# Antibody Fv variants against a Mycolicibacterium response regulator receiver and ANTAR domain protein

Target sequence: MHAPLHPDLLSRRSIDVAVGILMALRRCSEDQAFAEIAAAAHRMGLPLGEVTRALIAVADAHSGHTSHRDEALRIWGELFSEHPRR

Starting Fv: VH: QVQLVQSGAEVKKPGSSVKVSCKASGYTFTDYFISWVRQAPGQGLEYLGIILPKYSWTNYNEKFKGRVTITADKSTSTAYMELSSLRSEDTAVYYCARDGEDEDGIMYSMEVWGQGTMVTVSS VL: DVVMTQSPLSLPVTLGQPASISCRSSQSLVDSDGNNYLYWFQQRPGQSPRRLIYKASNRDSGVPDRFSGSGSGTDFTLKISRVEAEDVGVYYCMQGFGYPYTFGQGTKLEIK

The two are predicted to dock like this:
Amino acid sequence: MHAPLHPDLLSRRSIDVAVGILMALRRCSEDQAFAEIAAAAHRMGLPLGEVTRALIAVADAHSGHTSHRDEALRIWGELFSEHPRR
Amino acid sequence: QVQLVQSGAEVKKPGSSVKVSCKASGYTFTDYFISWVRQAPGQGLEYLGIILPKYSWTNYNEKFKGRVTITADKSTSTAYMELSSLRSEDTAVYYCARDGEDEDGIMYSMEVWGQGTMVTVSS
Amino acid sequence: DVVMTQSPLSLPVTLGQPASISCRSSQSLVDSDGNNYLYWFQQRPGQSPRRLIYKASNRDSGVPDRFSGSGSGTDFTLKISRVEAEDVGVYYCMQGFGYPYTFGQGTKLEIK
């Protein structure tokens, strides 16, 4: 039996970091950034905390492999590229 | 000093709704979560739901889905819990509590509690 | 939902003697960093609950050092080294690992 990795554990600090990342990269409002993260969590069927941490992991150059990092890369990976992907 | 002050006791009929307020003071209201818990007479504690006022994000205990609504008014630093379609088994003391974070931003729950609000549901 | 099981549910103790309360969760409460999302609360008669211990073993400010928490994963213990009269009340464990938060049934501590 596998213990869940960081289930629906929320941190206001982590949510703020994720919102700030999207605000900077999309040039959008705080509310719009949060709505995007919440919508992604809904579509993935994942807790908000896990999606939040996955987005942060994509943005953090020193991050190791974490739960749902690949899915977060699929959703947000293009935002972190200074060159268009093919 | 951090305080959570709740609205006064309520007596309600079955099928009606109740809305309990929780006014926060002594801290920045939008920086913390507010959780709601109830306790039926002589019974244990039961979690209802949580709100992060900064983003109006909520999570509810599925046991109460469709009947509980948690909101916050940032301008008055007040959280609200509304329970609809009341039944006699909803008779309880309802508490709000603030969830804190440690220095690493990891949440730890129910650091400061309100005084409780007795809600009595009887015909 | 994570099920929290306390034992005993009733704990009569002689004044000055130690007391121990067990809490077991249906799944692990420890994250990959070693944090245990287990909390202990005291509810004195007629009062709101008061948090005693956060993250399994950390005593809150103003909580006497006769209270200590231990354990990890699924098995946790609250100990009172020497019970005093003001310790009468009900003690609850709670998991904050995931929503919904869930509580143990409570342990009623009484002086014999």

The site on this response regulator combines an N-terminal loop (Pro4 to Ser11) with a helical surface bearing charged residues (Arg12, Arg13, Asp16, Glu30) and hydrophobic ones (Ile15, Val19, Phe34, Leu48). Initially, CDR-H1 and CDR-H2 face the helices, while CDR-H3 and the light chain meet the loop.

H: and L: mark heavy- and light-chain residues, numbered sequentially along each chain; unprefixed residues are the target's. All structures and outcomes here come from computation rather than measurement. Each variant is built on and compared with the incumbent, the best design so far.

## 1. H:Y55F/L:S28G

The predicted interaction with the target suffers under H:Y55F/L:S28G. H:Tyr55 lies against Ile15, Val19, Glu30 and Phe34 and hydrogen-bonds to Asp16, while L:Ser28 has no stable contact. The variant cannot be placed reliably, possibly because phenylalanine lacks the bonding hydroxyl.

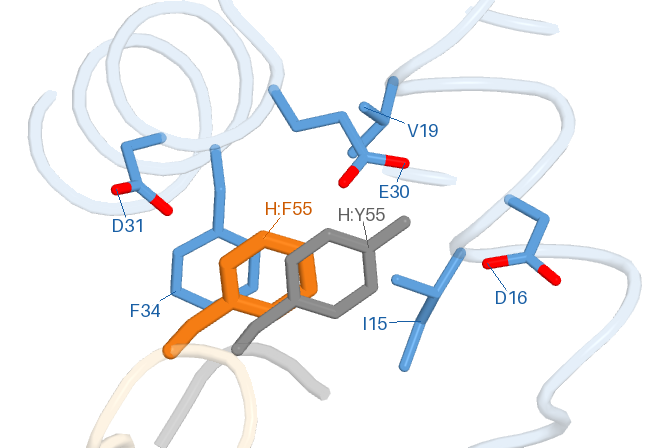
H:Y55F beside Ile15, Asp16, Val19 and Phe34, with the old side chain gray, the new one orange and target residues blue. Dashes in these pictures mark polar contacts in a single prediction; only those that persist from model to model count as bonds in the text.

## 2. H:F33R/H:Y55N

With H:F33R/H:Y55N, the forecast is worse binding. H:Phe33 only grazes Leu10 and Ile15, and arginine adds charge beside these nonpolar residues. Asparagine meanwhile removes the ring covering Val19 and Phe34. Either could explain why no dependable pose emerges.

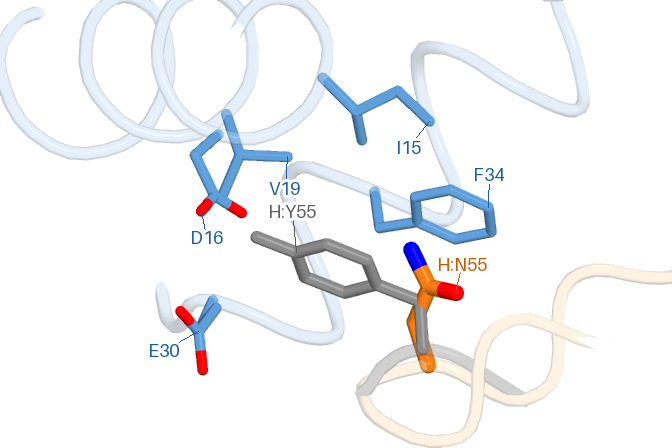
H:Y55N overlaid on the incumbent's pose, near Ile15, Asp16 and Phe34.

## 3. H:Y55F/H:M107D

H:Y55F/H:M107D counts as a loser for predicted binding. The hydroxyl facing Asp16 disappears again, and a short carboxylate replaces H:Met107, which rests against Leu10 and Ser11. Burying charge beside leucine is generally costly, though the variant's own contacts are uncertain.

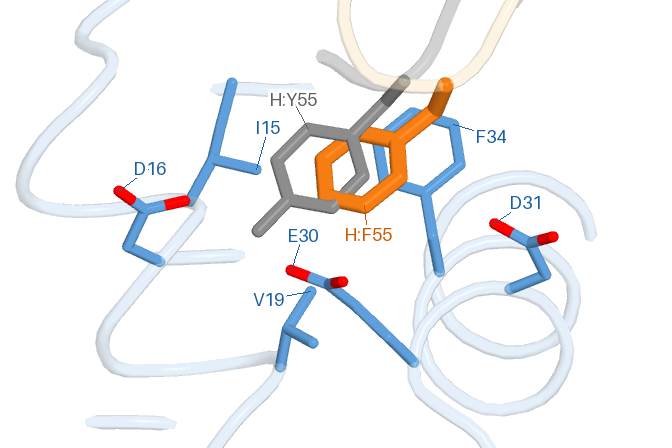
H:Y55F with Asp16, Val19, Glu30 and Phe34.

## 4. H:M107E/L:F97Y

The H:M107E/L:F97Y variant should bind less tightly than the incumbent. Another acid replaces the methionine beside Leu10, while the ring contacting Pro7 gains a hydroxyl. The charge is a plausible culprit, but there is no trustworthy pose and the replacements are not separated.

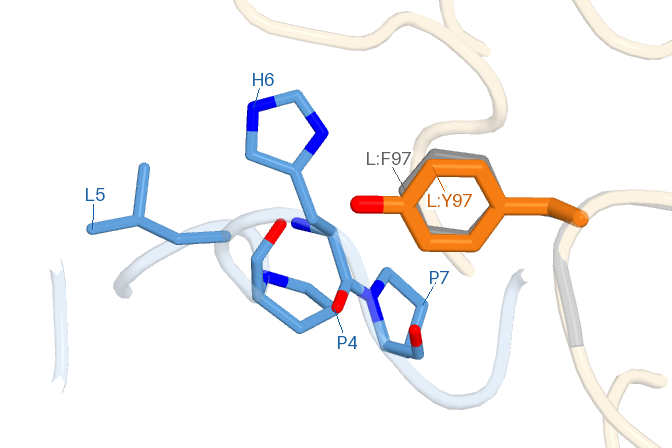
L:F97Y overlaid on the incumbent's pose, near His6 and Pro7.

## 5. H:D31Y/L:D31L

H:D31Y/L:D31L is likely detrimental to binding. In the incumbent, H:Asp31 forms a salt bridge with Arg12 and L:Asp31 sits against His6. Tyrosine cannot keep that charge pairing, and leucine offers histidine no polar partner. Where the variant binds is unresolved.

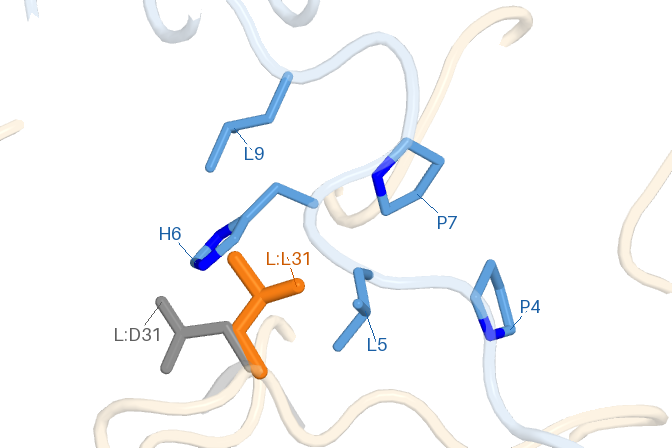
L:D31L overlaid on the incumbent's pose, near Leu5, His6 and Pro7.

## 6. H:Y55V/L:G96L

With the incumbent as baseline, H:Y55V/L:G96L lowers predicted affinity. Valine cannot hydrogen-bond to Asp16 through its side chain and is probably too short to span the tyrosine's patch. Leucine adds bulk where L:Gly96 has no lasting contact. No reliable arrangement results.

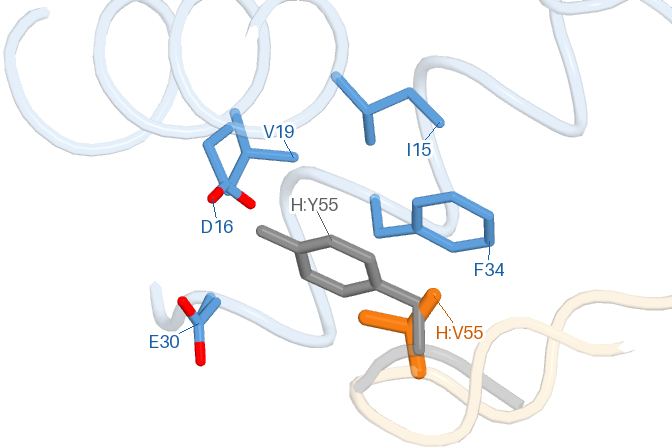
H:Y55V overlaid on the incumbent's pose, near Ile15, Val19 and Phe34.

## 7. H:Y55H/L:Q27M

The modelled interaction between the target and the H:Y55H/L:Q27M variant suffers. Its placement is uncertain, but L:Gln27 has no regular contact to lose, so suspicion falls on the histidine. That smaller, more polar ring may not serve both Asp16 and the hydrophobic patch.

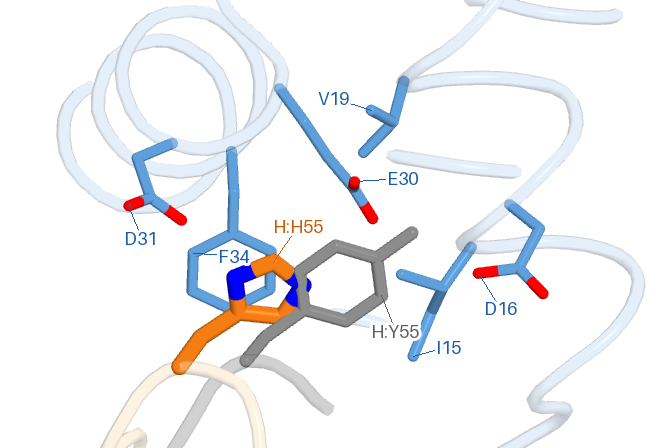
H:Y55H with Ile15, Asp16, Val19 and Phe34.

## 8. L:F97Y/L:Y101A

With L:F97Y/L:Y101A, the forecast is better binding, and this variant becomes the incumbent. L:Tyr97 leans on His6 where phenylalanine met Pro7. Position L:101 has no consistent target contact before or after. The Fv shifts: H:Asp99 takes over the Arg12 salt bridge from H:Asp31, and H:Tyr32 also meets Arg12.

The smaller alanine may allow this resettling, but neither replacement can be credited alone. L:F97Y also appears in variant 4, so its partner evidently matters.

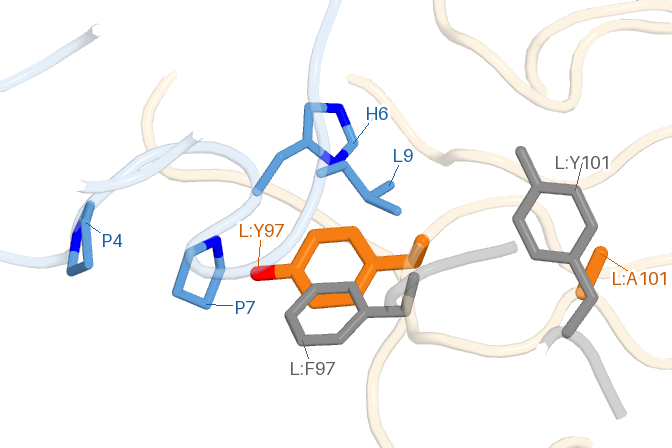
L:F97Y/L:Y101A with Pro4, His6, Pro7 and Leu9.

## 9. H:F33L/H:Y55M

H:F33L/H:Y55M counts as a heavy loser for predicted binding. H:Phe33 now lies along Leu10, Ser11 and Arg12, while H:Tyr55 retains Ile15, Val19, Phe34 and its Asp16 bond. The variant finds no convincing pose, suggesting that hydrophobicity alone cannot substitute for this pair of rings.

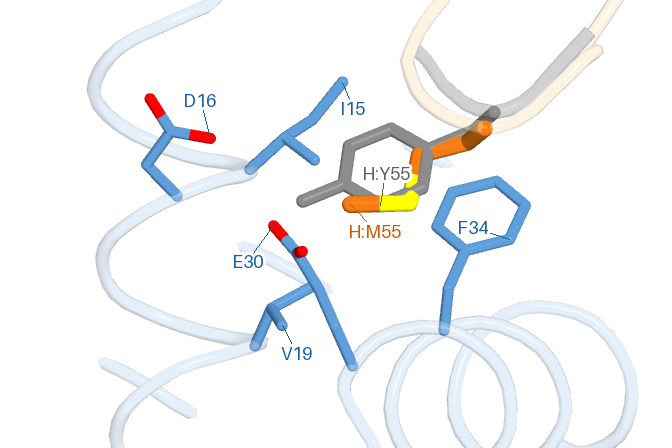
H:Y55M with Ile15, Asp16, Val19 and Phe34.

## 10. H:L52I/H:W57F

The H:L52I/H:W57F variant should bind far less tightly than the incumbent. H:Leu52 merely brushes Ile15, whereas H:Trp57 spans Leu10, Phe34 and Leu48. Phenylalanine may be too small to link loop and helices this way, although isoleucine's branching could also contribute. The new contacts cannot be assigned.

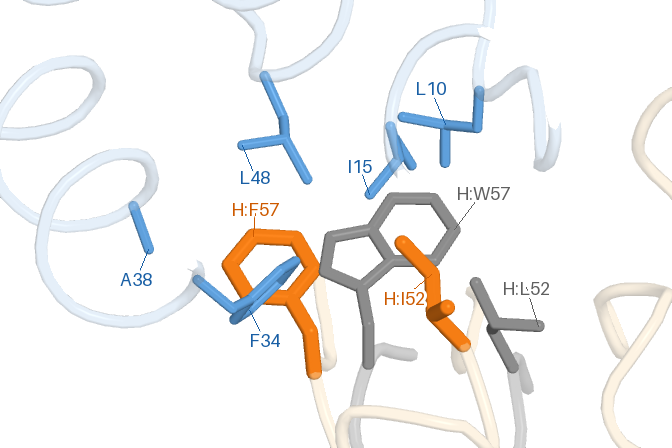
H:L52I/H:W57F with Leu10, Ile15, Phe34 and Leu48.

## 11. H:Y55K/L:G96R

H:Y55K/L:G96R is likely very detrimental to binding. Lysine could in principle pair with Asp16, but it gives up the ring against Ile15, Val19 and Phe34. Arginine may crowd Leu9, which L:Gly96 just reaches. No reliable structure distinguishes these explanations.

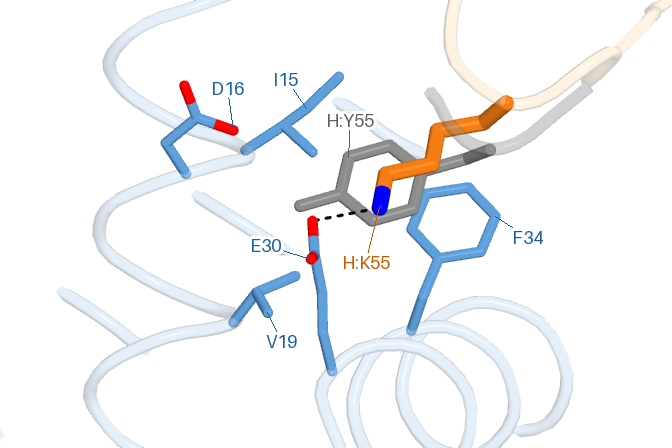
H:Y55K with Ile15, Asp16, Glu30 and Phe34.

## 12. H:E101W/L:Y97L

Against the incumbent, H:E101W/L:Y97L sharply lowers computed affinity. A bulky indole replaces an acid at the fringe of Arg12, and leucine removes the ring against His6. Lost charge attraction or aromatic packing could be responsible, but the variant's geometry is undetermined.

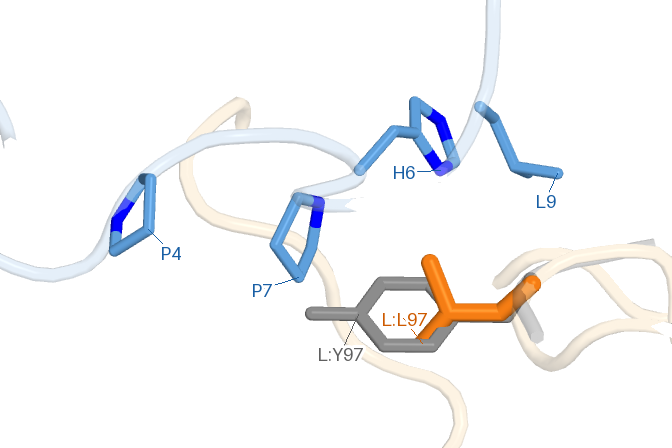
L:Y97L overlaid on the incumbent's pose, near His6 and Pro7.

## 13. H:D99W/H:G105N

The predicted interaction suffers with H:D99W/H:G105N. H:Asn105 keeps glycine's main-chain hydrogen bond with Arg12, but H:Trp99 trades the Arg12 salt bridge for packing against Pro7 and Asp8. The Fv moves, restoring the H:Asp31 bridge to Arg12, while H:Phe33 leaves Ser11 and Arg12 and H:Lys54 loses its bridge to Glu30. The losses apparently outweigh the gains.

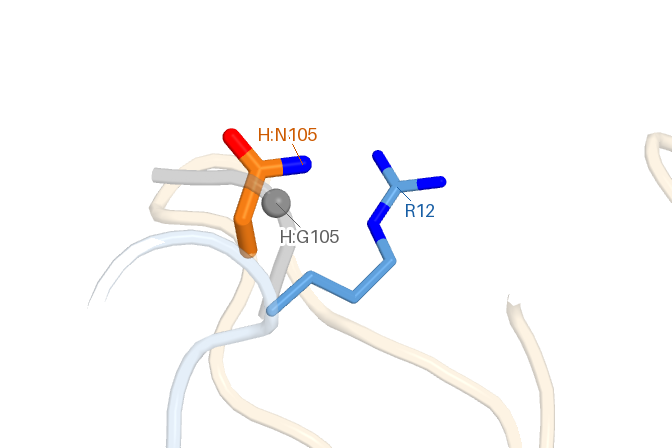
H:G105N with Arg12.

## 14. H:Y32D/H:Y108F

With H:Y32D/H:Y108F, the forecast is roughly unchanged binding, so the incumbent stays. H:Phe108 still contacts Leu9, suggesting the hydroxyl is dispensable. H:Asp32 scarcely reaches Arg12, which also loses its bonds to H:Asp99 and H:Gly100. New backbone hydrogen bonds from H:Asp31 to Arg12 and H:Asp104 to Arg13, plus H:Ile106 packing against Ser11, may compensate.

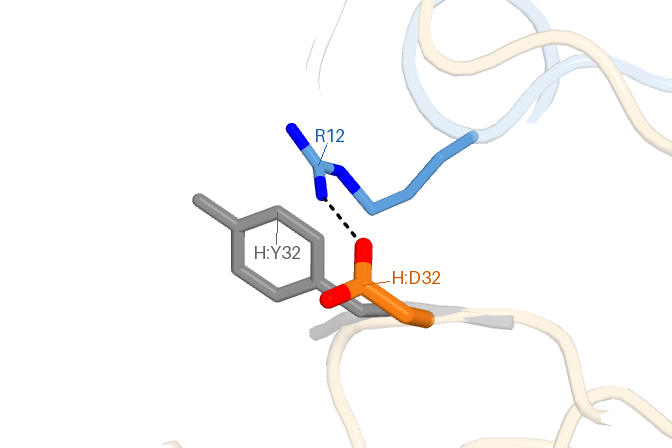
H:Y32D with Arg12.

## 15. H:E103D/L:D33N

H:E103D/L:D33N counts as a winner for predicted binding, and both replacements carry forward. H:Glu103 only skims Arg13, and neither H:Asp103 nor either residue at L:33 holds a persistent contact.

Elsewhere, backbone hydrogen bonds form from H:Asp31 to Arg12 and H:Asp104 to Arg13. H:Ile106 replaces H:Phe33 against Ser11, and the H:Asp99 salt bridge disappears. Variant 14 shows similar changes without improving, so the contacts do not fully explain this gain.

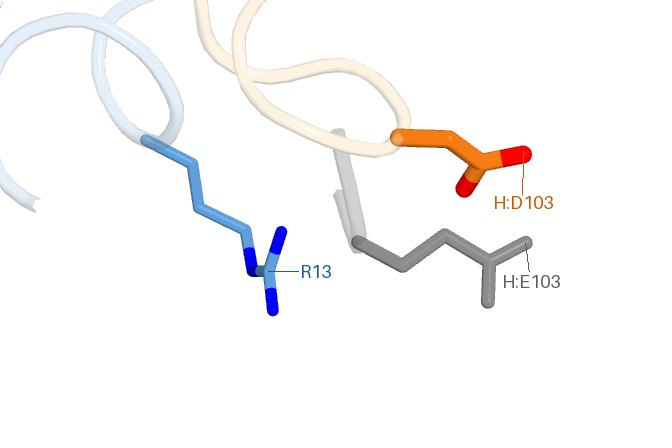
H:E103D with Arg13.

## 16. L:Y97M/L:Y99M

The L:Y97M/L:Y99M variant should bind less tightly than the incumbent. L:Tyr97 covers His6 and Pro7, whereas methionine keeps only Pro7. L:Tyr99 contacts Asp8 and Leu9 and hydrogen-bonds to the Asp8 backbone, all of which methionine loses. Gains elsewhere, including a salt bridge from H:Asp104 to Arg13, seem insufficient to offset this.

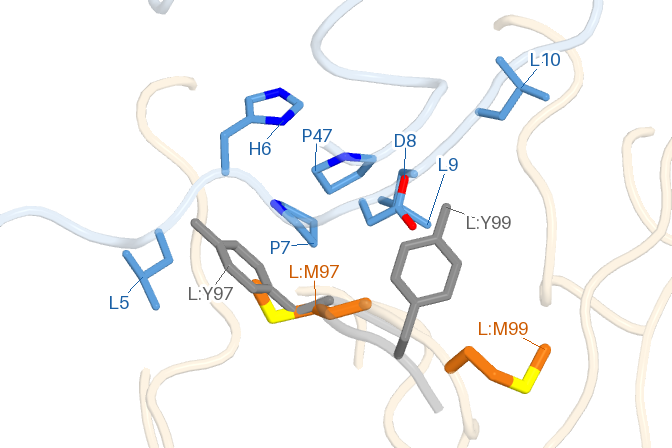
L:Y97M/L:Y99M with His6, Pro7, Asp8 and Leu9.

## 17. H:F33N/L:S32F

H:F33N/L:S32F is likely highly detrimental to binding. H:Asn33 hydrogen-bonds to Arg12 but forfeits phenylalanine's packing against Leu10 and Arg12. L:Ser32 nestles against Leu5 and bonds to its backbone, whereas L:Phe32 only glances off His65.

The Fv repositions, losing the backbone bonds of H:Gly100 and H:Asp104 and bringing H:Lys54 close to the likewise positive Arg12. Both lost contacts and repulsion probably contribute.

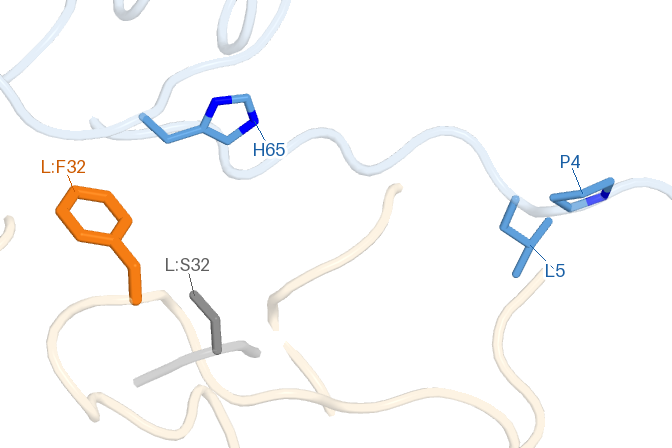
L:S32F with Pro4, Leu5 and His65.

## Final design and target preferences

The best design is variant 15, carrying H:E103D/L:D33N/L:F97Y/L:Y101A: VH: QVQLVQSGAEVKKPGSSVKVSCKASGYTFTDYFISWVRQAPGQGLEYLGIILPKYSWTNYNEKFKGRVTITADKSTSTAYMELSSLRSEDTAVYYCARDGEDDDGIMYSMEVWGQGTMVTVSS VL: DVVMTQSPLSLPVTLGQPASISCRSSQSLVDSNGNNYLYWFQQRPGQSPRRLIYKASNRDSGVPDRFSGSGSGTDFTLKISRVEAEDVGVYYCMQGYGYPATFGQGTKLEIK

Its predicted binding is far better than the starting design's, with moderate confidence in the modelled interface.

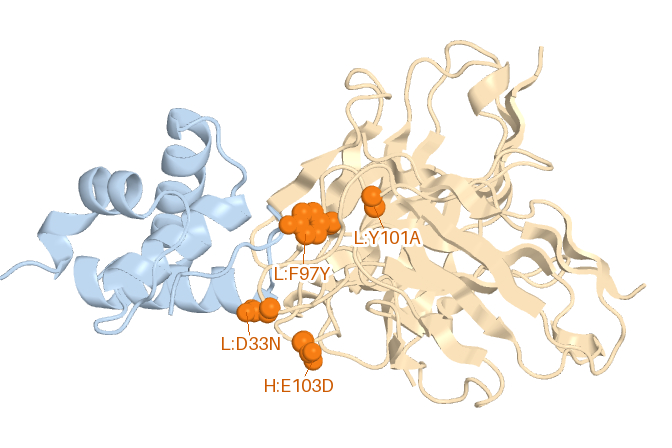
The final complex, with the target pale blue, the binder pale orange and side chains that differ from the start as orange spheres.

The predictions favor large aromatics on the helices: H:Tyr55 covering Ile15, Val19 and Phe34 while bonding to Asp16, and H:Trp57 spanning Leu10, Phe34 and Leu48. H:Lys54 supplies a positive partner for Asp16. Around Arg12 and Arg13, they favor a ring at H:33 and backbone hydrogen bonds from CDR-H1 and CDR-H3; a salt bridge to Arg12 appears optional.

Along the loop, they favor hydrophobic H:Ile106 and H:Met107, an aromatic at H:108, tyrosines at L:97 and L:99, and a small hydrogen-bonding residue at L:32. Positions without direct contact also deserve attention, since three retained replacements lie there.

Because the replacements come in pairs, single-position lessons remain inferences. On that footing, the predictions argue against replacing H:Tyr55, shrinking H:Trp57, putting an acid at H:107, enlarging L:Ser32, or removing the rings at H:33, L:97 and L:99.